Client: My target is a TetR family transcriptional regulator from Paenibacillus: MDRRIGKTREAIFEAFISLMAEKNFEQITVNEIAARANVSRGTIYLHYVDKYDLLDQCIETQMEQLCESCLAGGENAHIASGGALLRTAEYLERHARVFTTLLNNKGVPAFRTRLHAILLQGLSEQIDMSGLNRGMNKEMLIQFLASAVVGVMEWWITHSMPYPAKEMIEDILALMERNQMAPRPLDTVQ

My starting design is a 63-residue minibinder: SREERRERFLERMREFYDEAREERREARESADTPEDLRRLARRSAQALVNLAALAFAYAVLFQ

Predicted structure:
Amino acid sequence: MDRRIGKTREAIFEAFISLMAEKNFEQITVNEIAARANVSRGTIYLHYVDKYDLLDQCIETQMEQLCESCLAGGENAHIASGGALLRTAEYLERHARVFTTLLNNKGVPAFRTRLHAILLQGLSEQIDMSGLNRGMNKEMLIQFLASAVVGVMEWWITHSMPYPAKEMIEDILALMERNQMAPRPLDTVQ
Amino acid sequence: SREERRERFLERMREFYDEAREERREARESADTPEDLRRLARRSAQALVNLAALAFAYAVLFQ
Repeated sequence: MDRRIGKTREAIFEAFISLMAEKNFEQITVNEIAARANVSRGTIYLHYVDKYDLLDQCIETQMEQLCESCLAGGENAHIASGGALLRTAEYLERHARVFTTLLNNKGVPAFRTRLHAILLQGLSEQIDMSGLNRGMNKEMLIQFLASAVVGVMEWWITHSMPYPAKEMIEDILALMERNQMAPRPLDTVQ
Repeated sequence: SREERRERFLERMREFYDEAREERREARESADTPEDLRRLARRSAQALVNLAALAFAYAVLFQ
């Protein structure tokens, strides 16, 4: 496969994502994408039928990047693990408007609903009911934590992302730690 | 164990991605109309939302 196509594809995707941060997807034209990417309109149409085809292929590239960073392949496993959180945060910061525009303006609710379900399942399997959590109703605690994470995420997205996604995620992790996601040894002086 | 749960979660993410990629490729190859491409973009957008949710949940659950 021609390496020139890979560089052109990447430039077009970066231009497209950049434009989505500035305006609604419906308002973006192929001419604007071409200009931002420093390619001709003809170059774009050589590879893509329309802006929906371009969006689909851009999304596939983003999914590949997320999957690679999370699944920790090869020698870069440790680096990828730390980078996965940062890359997820950067993706959300850059692409929240894609969620808002696509799925008939239901992208943010869809993300919220899916994340909530995943967190409920994961917390149910992992939460430690000893130590500080002793005596608490497990179901209530799981619901509280999952809903709080989802609520903060949705608030952040819908209120113009008032500070960097990395800081928001770091604060979520700190709040989870304060609520004892990991067991506290019973031999600790009280 | 927590390590076993972490590995199952990562495998679930990999399986989701592989299935979504295969479905996308088949749908794109058979797309004939502008409506087909819009429908494909919507399916791709939903898959991305789901994968992003999995990735974010992974970061919160397993740090």

How does it sit?

Consultant: Its second helix lays Leu48, Val49, Ala53 and Phe56 along a largely hydrophobic target surface. From its first helix, Arg21, Arg24 and Arg28 form salt bridges with the target's Glu60, Asp56 and Asp53. All structures and outcomes here come from computation, not experiment.

Client: Does p.Leu37Lys with p.Ala52Leu sacrifice binding strength?

Consultant: Yes, predicted strength falls. Binder position 37 trades packing on target Val49 for a salt bridge with Asp50. Leu52 reaches beyond target Phe111 to Leu66 and Phe99, but the binder's Ala41 and Ala45 lose contacts. Neither substitution can be blamed alone.

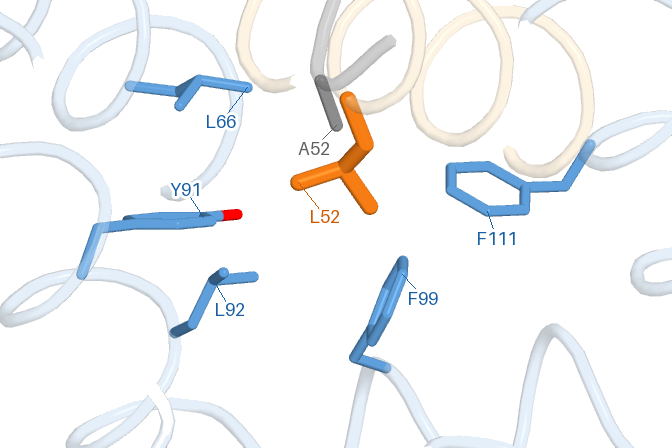
Substitution p.Ala52Leu, old side chain gray and new orange, with target residues including Leu66, Phe99 and Phe111 in blue. Only one of the repeated predictions is pictured each time, with dashes for its possible hydrogen bonds; a bond that most other predictions lack is treated as absent in the text.

Client: Does p.Leu37Lys with p.Ser44Ile give better affinity than the incumbent, our best design so far?

Consultant: No, far poorer predicted affinity, with no reliable placement. The binder's Ser44 hydrogen-bonds to target Asp56, which isoleucine's side chain cannot do; that may contribute.

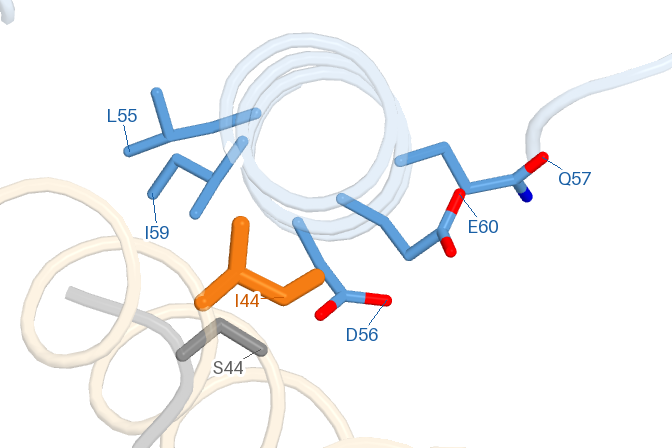
Substitution p.Ser44Ile, overlaid on the earlier pose, near target Asp56 and Ile59.

Client: Tell me whether p.Ala20Asp with p.Ala53Asp improves affinity.

Consultant: No, predicted affinity drops sharply, and the binding mode is uncertain. In the incumbent, Ala20 grazes target Met63, while Ala53 nestles against target Phe111, Arg114 and Leu115. Burying carboxylates in such greasy surroundings is probably costly.

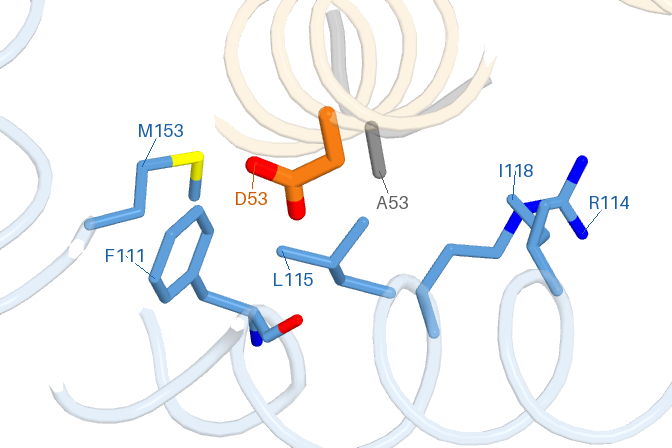
Substitution p.Ala53Asp beside target Phe111, Arg114 and Leu115.

Client: Might the mutant with p.Tyr17Met and p.Leu37Lys bind more poorly?

Consultant: Yes, much poorer binding is expected. Met17 keeps tyrosine's contacts with target Met63 and Glu64 but loses Cys67. Lys37 leaves target Val49 for Asp50 and Tyr52, and the binder's Arg28 switches from target Asp53 to Asp56. These shifts don't readily explain so large a loss.

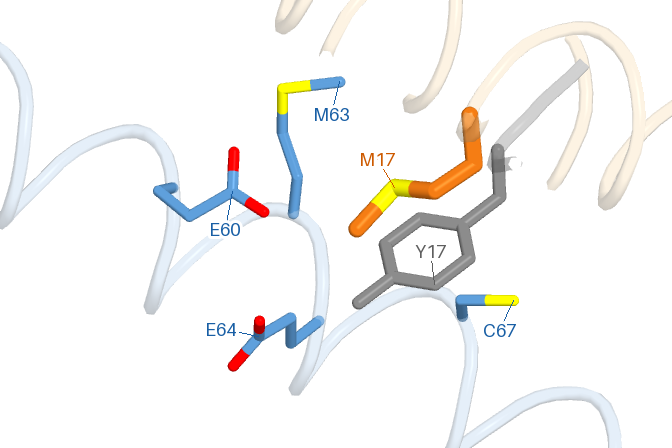
Substitution p.Tyr17Met beside target Met63, Glu64 and Cys67.

Client: Does combining p.Arg14Val, p.Arg28Lys, p.Arg38Met and p.Leu40Tyr sacrifice strength?

Consultant: Yes, a large loss is predicted. Yet Val14 packs against target Leu71, Lys28 bridges target Asp56 as well as Asp53, Met38 retains target Tyr52, and Tyr40 adds a hydrogen bond to target Asp56. Packing lost by the binder's Arg5, Arg24 and Leu37 may matter, as may reduced positive charge near an acidic patch.

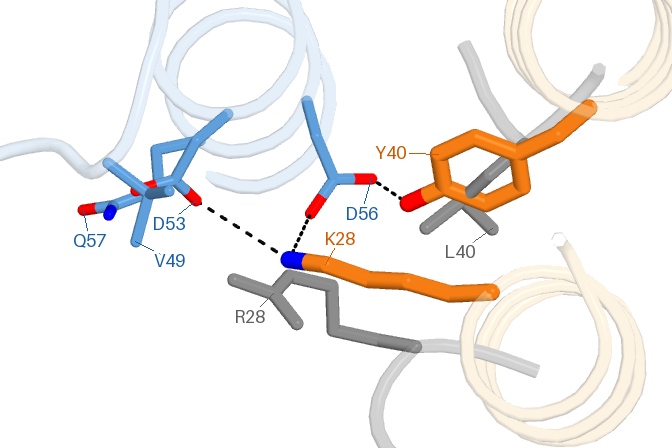
Substitutions p.Arg28Lys and p.Leu40Tyr near target Asp53 and Asp56.

Client: Do p.Arg2Ile, p.Leu10Tyr, p.Arg14Lys and p.Arg21Glu give better affinity than the incumbent has?

Consultant: No, modelled affinity is far poorer, and no trustworthy pose emerges. Reversing the binder's Arg21 charge plausibly turns attraction to target Glu60 into repulsion. Tyr10 might also crowd target Leu71, where leucine fits.

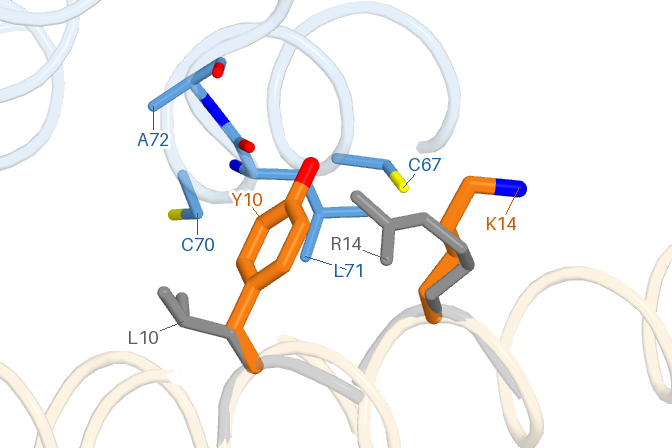
Substitutions p.Leu10Tyr and p.Arg14Lys, overlaid on the earlier pose, near target Cys70 and Leu71.

Client: Tell me whether p.Ala47Asn with p.Ala52Leu improves affinity.

Consultant: Yes, predicted affinity improves, and this mutant becomes the incumbent. Where Ala52 meets only target Phe111, leucine also reaches Leu66, Leu92 and Phe99. Asn47 has less contact with target Met63 than alanine does. Filling the hydrophobic pocket seems the likelier benefit, though Leu52 is never tested alone and loses when paired with Lys37.

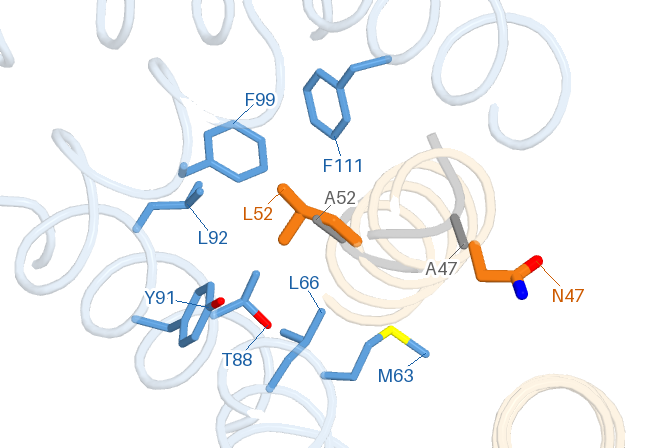
Substitutions p.Ala52Leu and p.Ala47Asn with target Met63, Leu66, Leu92, Phe99 and Phe111.

Client: Might adding p.Ser44Ile and p.Leu54Trp weaken binding?

Consultant: Yes, poorer binding is expected. Ile44 packs against target Leu55, Asp56 and Ile59 but gives up serine's hydrogen bond. Trp54, like leucine, rests on target Ile118, so its bulk brings no new partner.

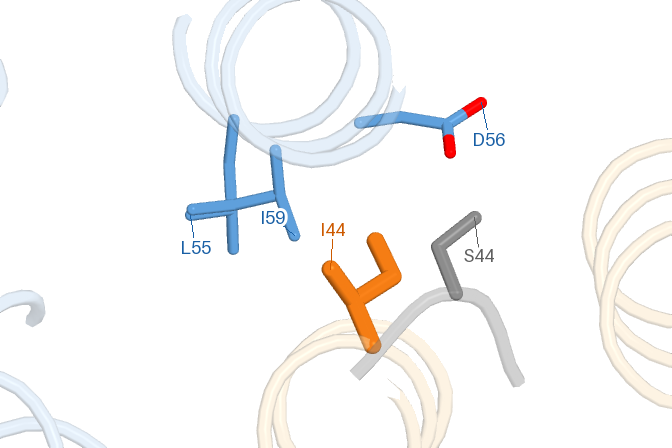
Substitution p.Ser44Ile against target Leu55, Asp56 and Ile59.

Client: Does p.Tyr17Met with p.Leu54Trp sacrifice strength?

Consultant: Yes, computed strength declines. Met17 keeps target Met63 and Cys67, and Trp54 keeps target Ile118, so their contacts explain little. Both mutants carrying Trp54 lose, hinting that the large ring fits poorly.

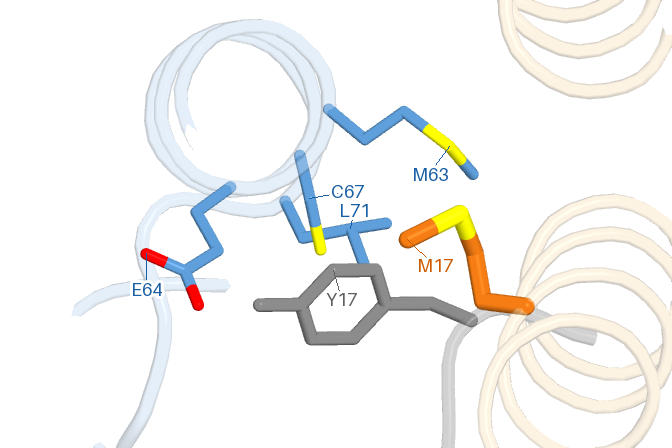
Substitution p.Tyr17Met near target Met63 and Cys67.

Client: Do p.Arg12Phe, p.Arg14Asp, p.Val49Leu and p.Leu54Glu beat the incumbent's affinity?

Consultant: No, predicted affinity is far poorer, and the binder shifts. Phe12 removes a like charge near target Arg114, and Glu54 pairs with that arginine. However, Asp14 has no lasting contact, and binder position 49 leaves target Ala110 and Phe111 for Leu102 and Gly107. The longer leucine may displace the helix.

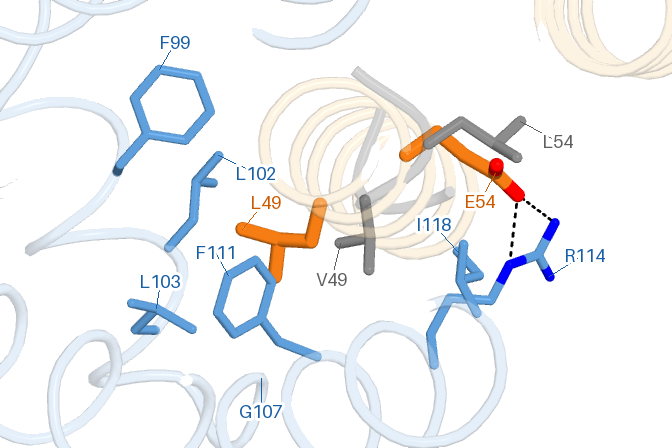
Substitutions p.Val49Leu and p.Leu54Glu with target Leu102, Leu103, Arg114 and Ile118.

Client: Tell me whether p.Arg6Gln, p.Tyr17Met, p.Leu48Gly and p.Phe56Ala improve affinity.

Consultant: No, computed affinity drops steeply, leaving no dependable pose. The incumbent's Leu48 covers target Ile59, Gln62 and Met63, while its Phe56 sits among target Thr88, Leu115, Val149 and Met153. Truncating both probably hollows out the interface.

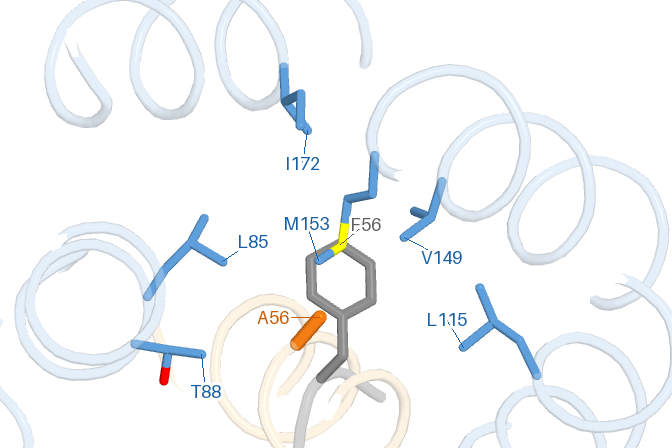
Substitution p.Phe56Ala among target Thr88, Leu115, Val149 and Met153.

Client: Might the mutant with p.Leu48Gly and p.Ala59Gln bind more poorly?

Consultant: Yes, poorer binding is expected. Gln59 keeps alanine's packing on target Leu85 and adds a hydrogen bond to its backbone, but Gly48 merely brushes target Met63 and Phe99. Lost leucine packing and glycine's weak helix propensity probably outweigh that bond.

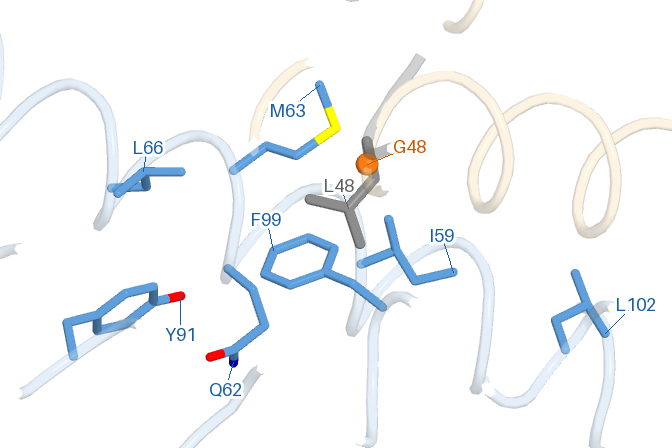
Substitution p.Leu48Gly near target Ile59, Gln62, Met63 and Phe99.

Client: Does p.Tyr17Met with p.Gln63Ser sacrifice strength?

Consultant: No, predicted strength is roughly preserved, and the incumbent stays. Met17 again holds target Met63 and Cys67, while the binder's terminal Ser63 keeps target Leu173 and loses Leu85. This suggests that the earlier losses with Met17 owe more to the accompanying substitutions.

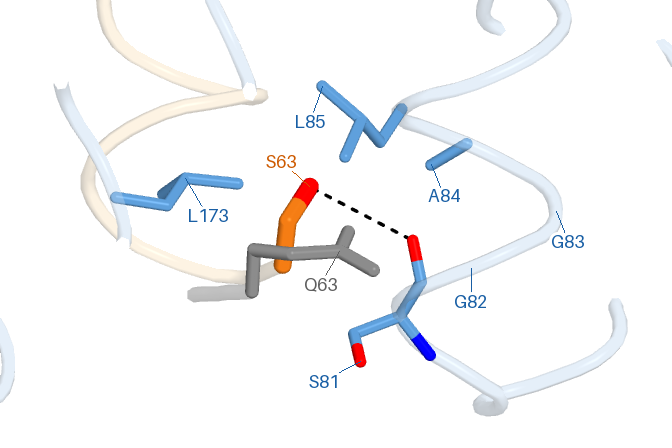
Substitution p.Gln63Ser near target Leu85 and Leu173.

Client: Do p.Ala45Leu, p.Asn50Glu, p.Leu51Met and p.Ala59Gln give better affinity than the incumbent has?

Consultant: Yes, better predicted affinity, and all four carry forward. Leu45 packs against target Ile59, which alanine scarcely reaches. Glu50 turns a glancing contact with target Arg114 into a salt bridge, and Met51 retains target Met63 and Leu66. Gln59 hydrogen-bonds to the target's Leu85 backbone and lies against its Ala89 and Ile169. The gain belongs to the set.

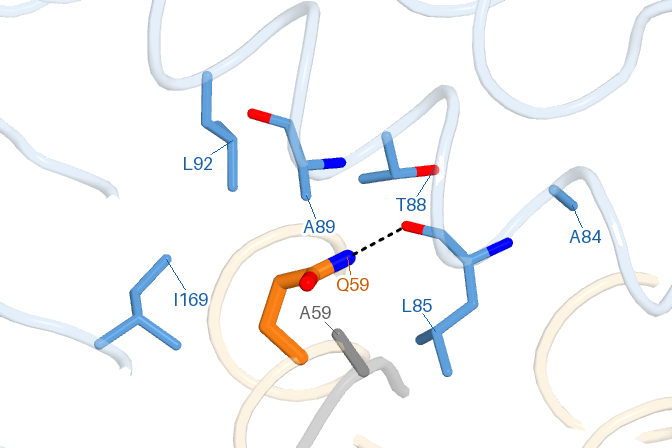
Substitution p.Ala59Gln beside target Leu85, Ala89 and Ile169.

Client: Tell me whether p.Glu15Gln, p.Leu45Pro, p.Gln59Ala and p.Gln63Gly improve affinity.

Consultant: No, modelled affinity drops. Ala59 forfeits the hydrogen bond to target Leu85, and Gly63 only skims target Leu173. Pro45 still meets target Ile59, but proline may strain the binder's helix. Binder position 15 has no stable contact either way.

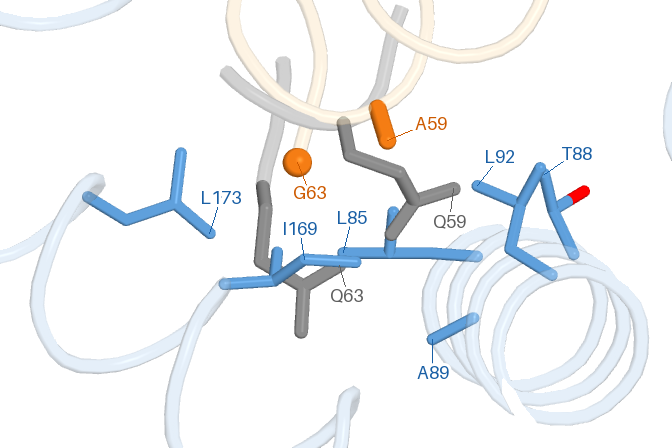
Substitutions p.Gln59Ala and p.Gln63Gly near target Leu85, Ile169 and Leu173.

Client: Might p.Glu3Ala with p.Gln59Phe weaken binding?

Consultant: Yes, poorer binding is expected. Binder position 3 makes no consistent contact before or after. Phe59 packs against target Leu85, Thr88, Ala89 and Ile169 but loses the hydrogen bond, suggesting that extra packing cannot replace glutamine's amide.

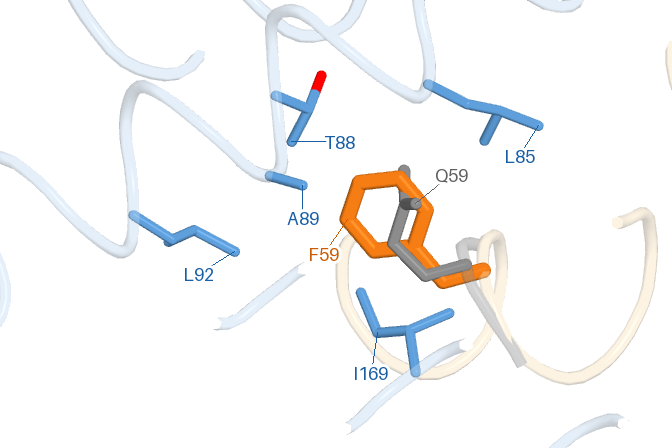
Substitution p.Gln59Phe among target Leu85, Thr88, Ala89 and Ile169.

Client: Which design is best overall?

Consultant: The one carrying p.Ala45Leu, p.Ala47Asn, p.Asn50Glu, p.Leu51Met, p.Ala52Leu and p.Ala59Gln, predicted to bind far better than the start: SREERRERFLERMREFYDEAREERREARESADTPEDLRRLARRSLQNLVEMLALAFAYQVLFQ

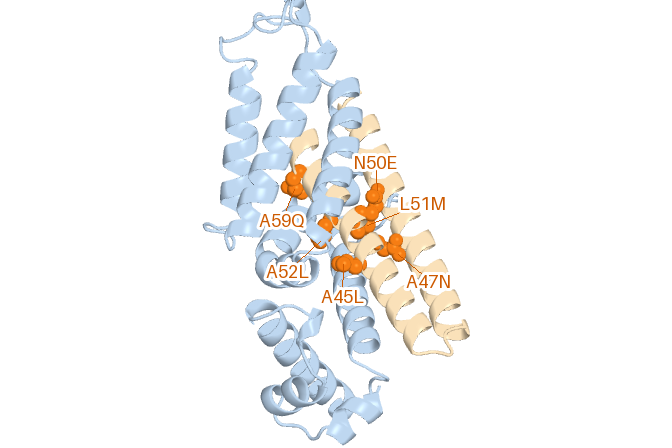
The whole final complex, target pale blue and binder pale orange, with side chains that differ from the start as orange spheres.

Client: What does this target want from a binder?

Consultant: The predictions favor a hydrophobic second helix, with leucines at 45, 48 and 52, phenylalanine at 56, and compact Val49 and Ala53. They also favor polar side chains with matching partners: Ser44 for target Asp56, Glu50 for target Arg114, Gln59 for the target's Leu85 backbone, and first-helix arginines for its acidic patch.

They disfavor mutants that truncate binder position 48 or 56, put glycine or proline in the second helix, or introduce Asp20, Glu21, Lys37, Ile44, Asp53, Trp54 or Phe59. Every mutant combines substitutions, so each preference is an inference.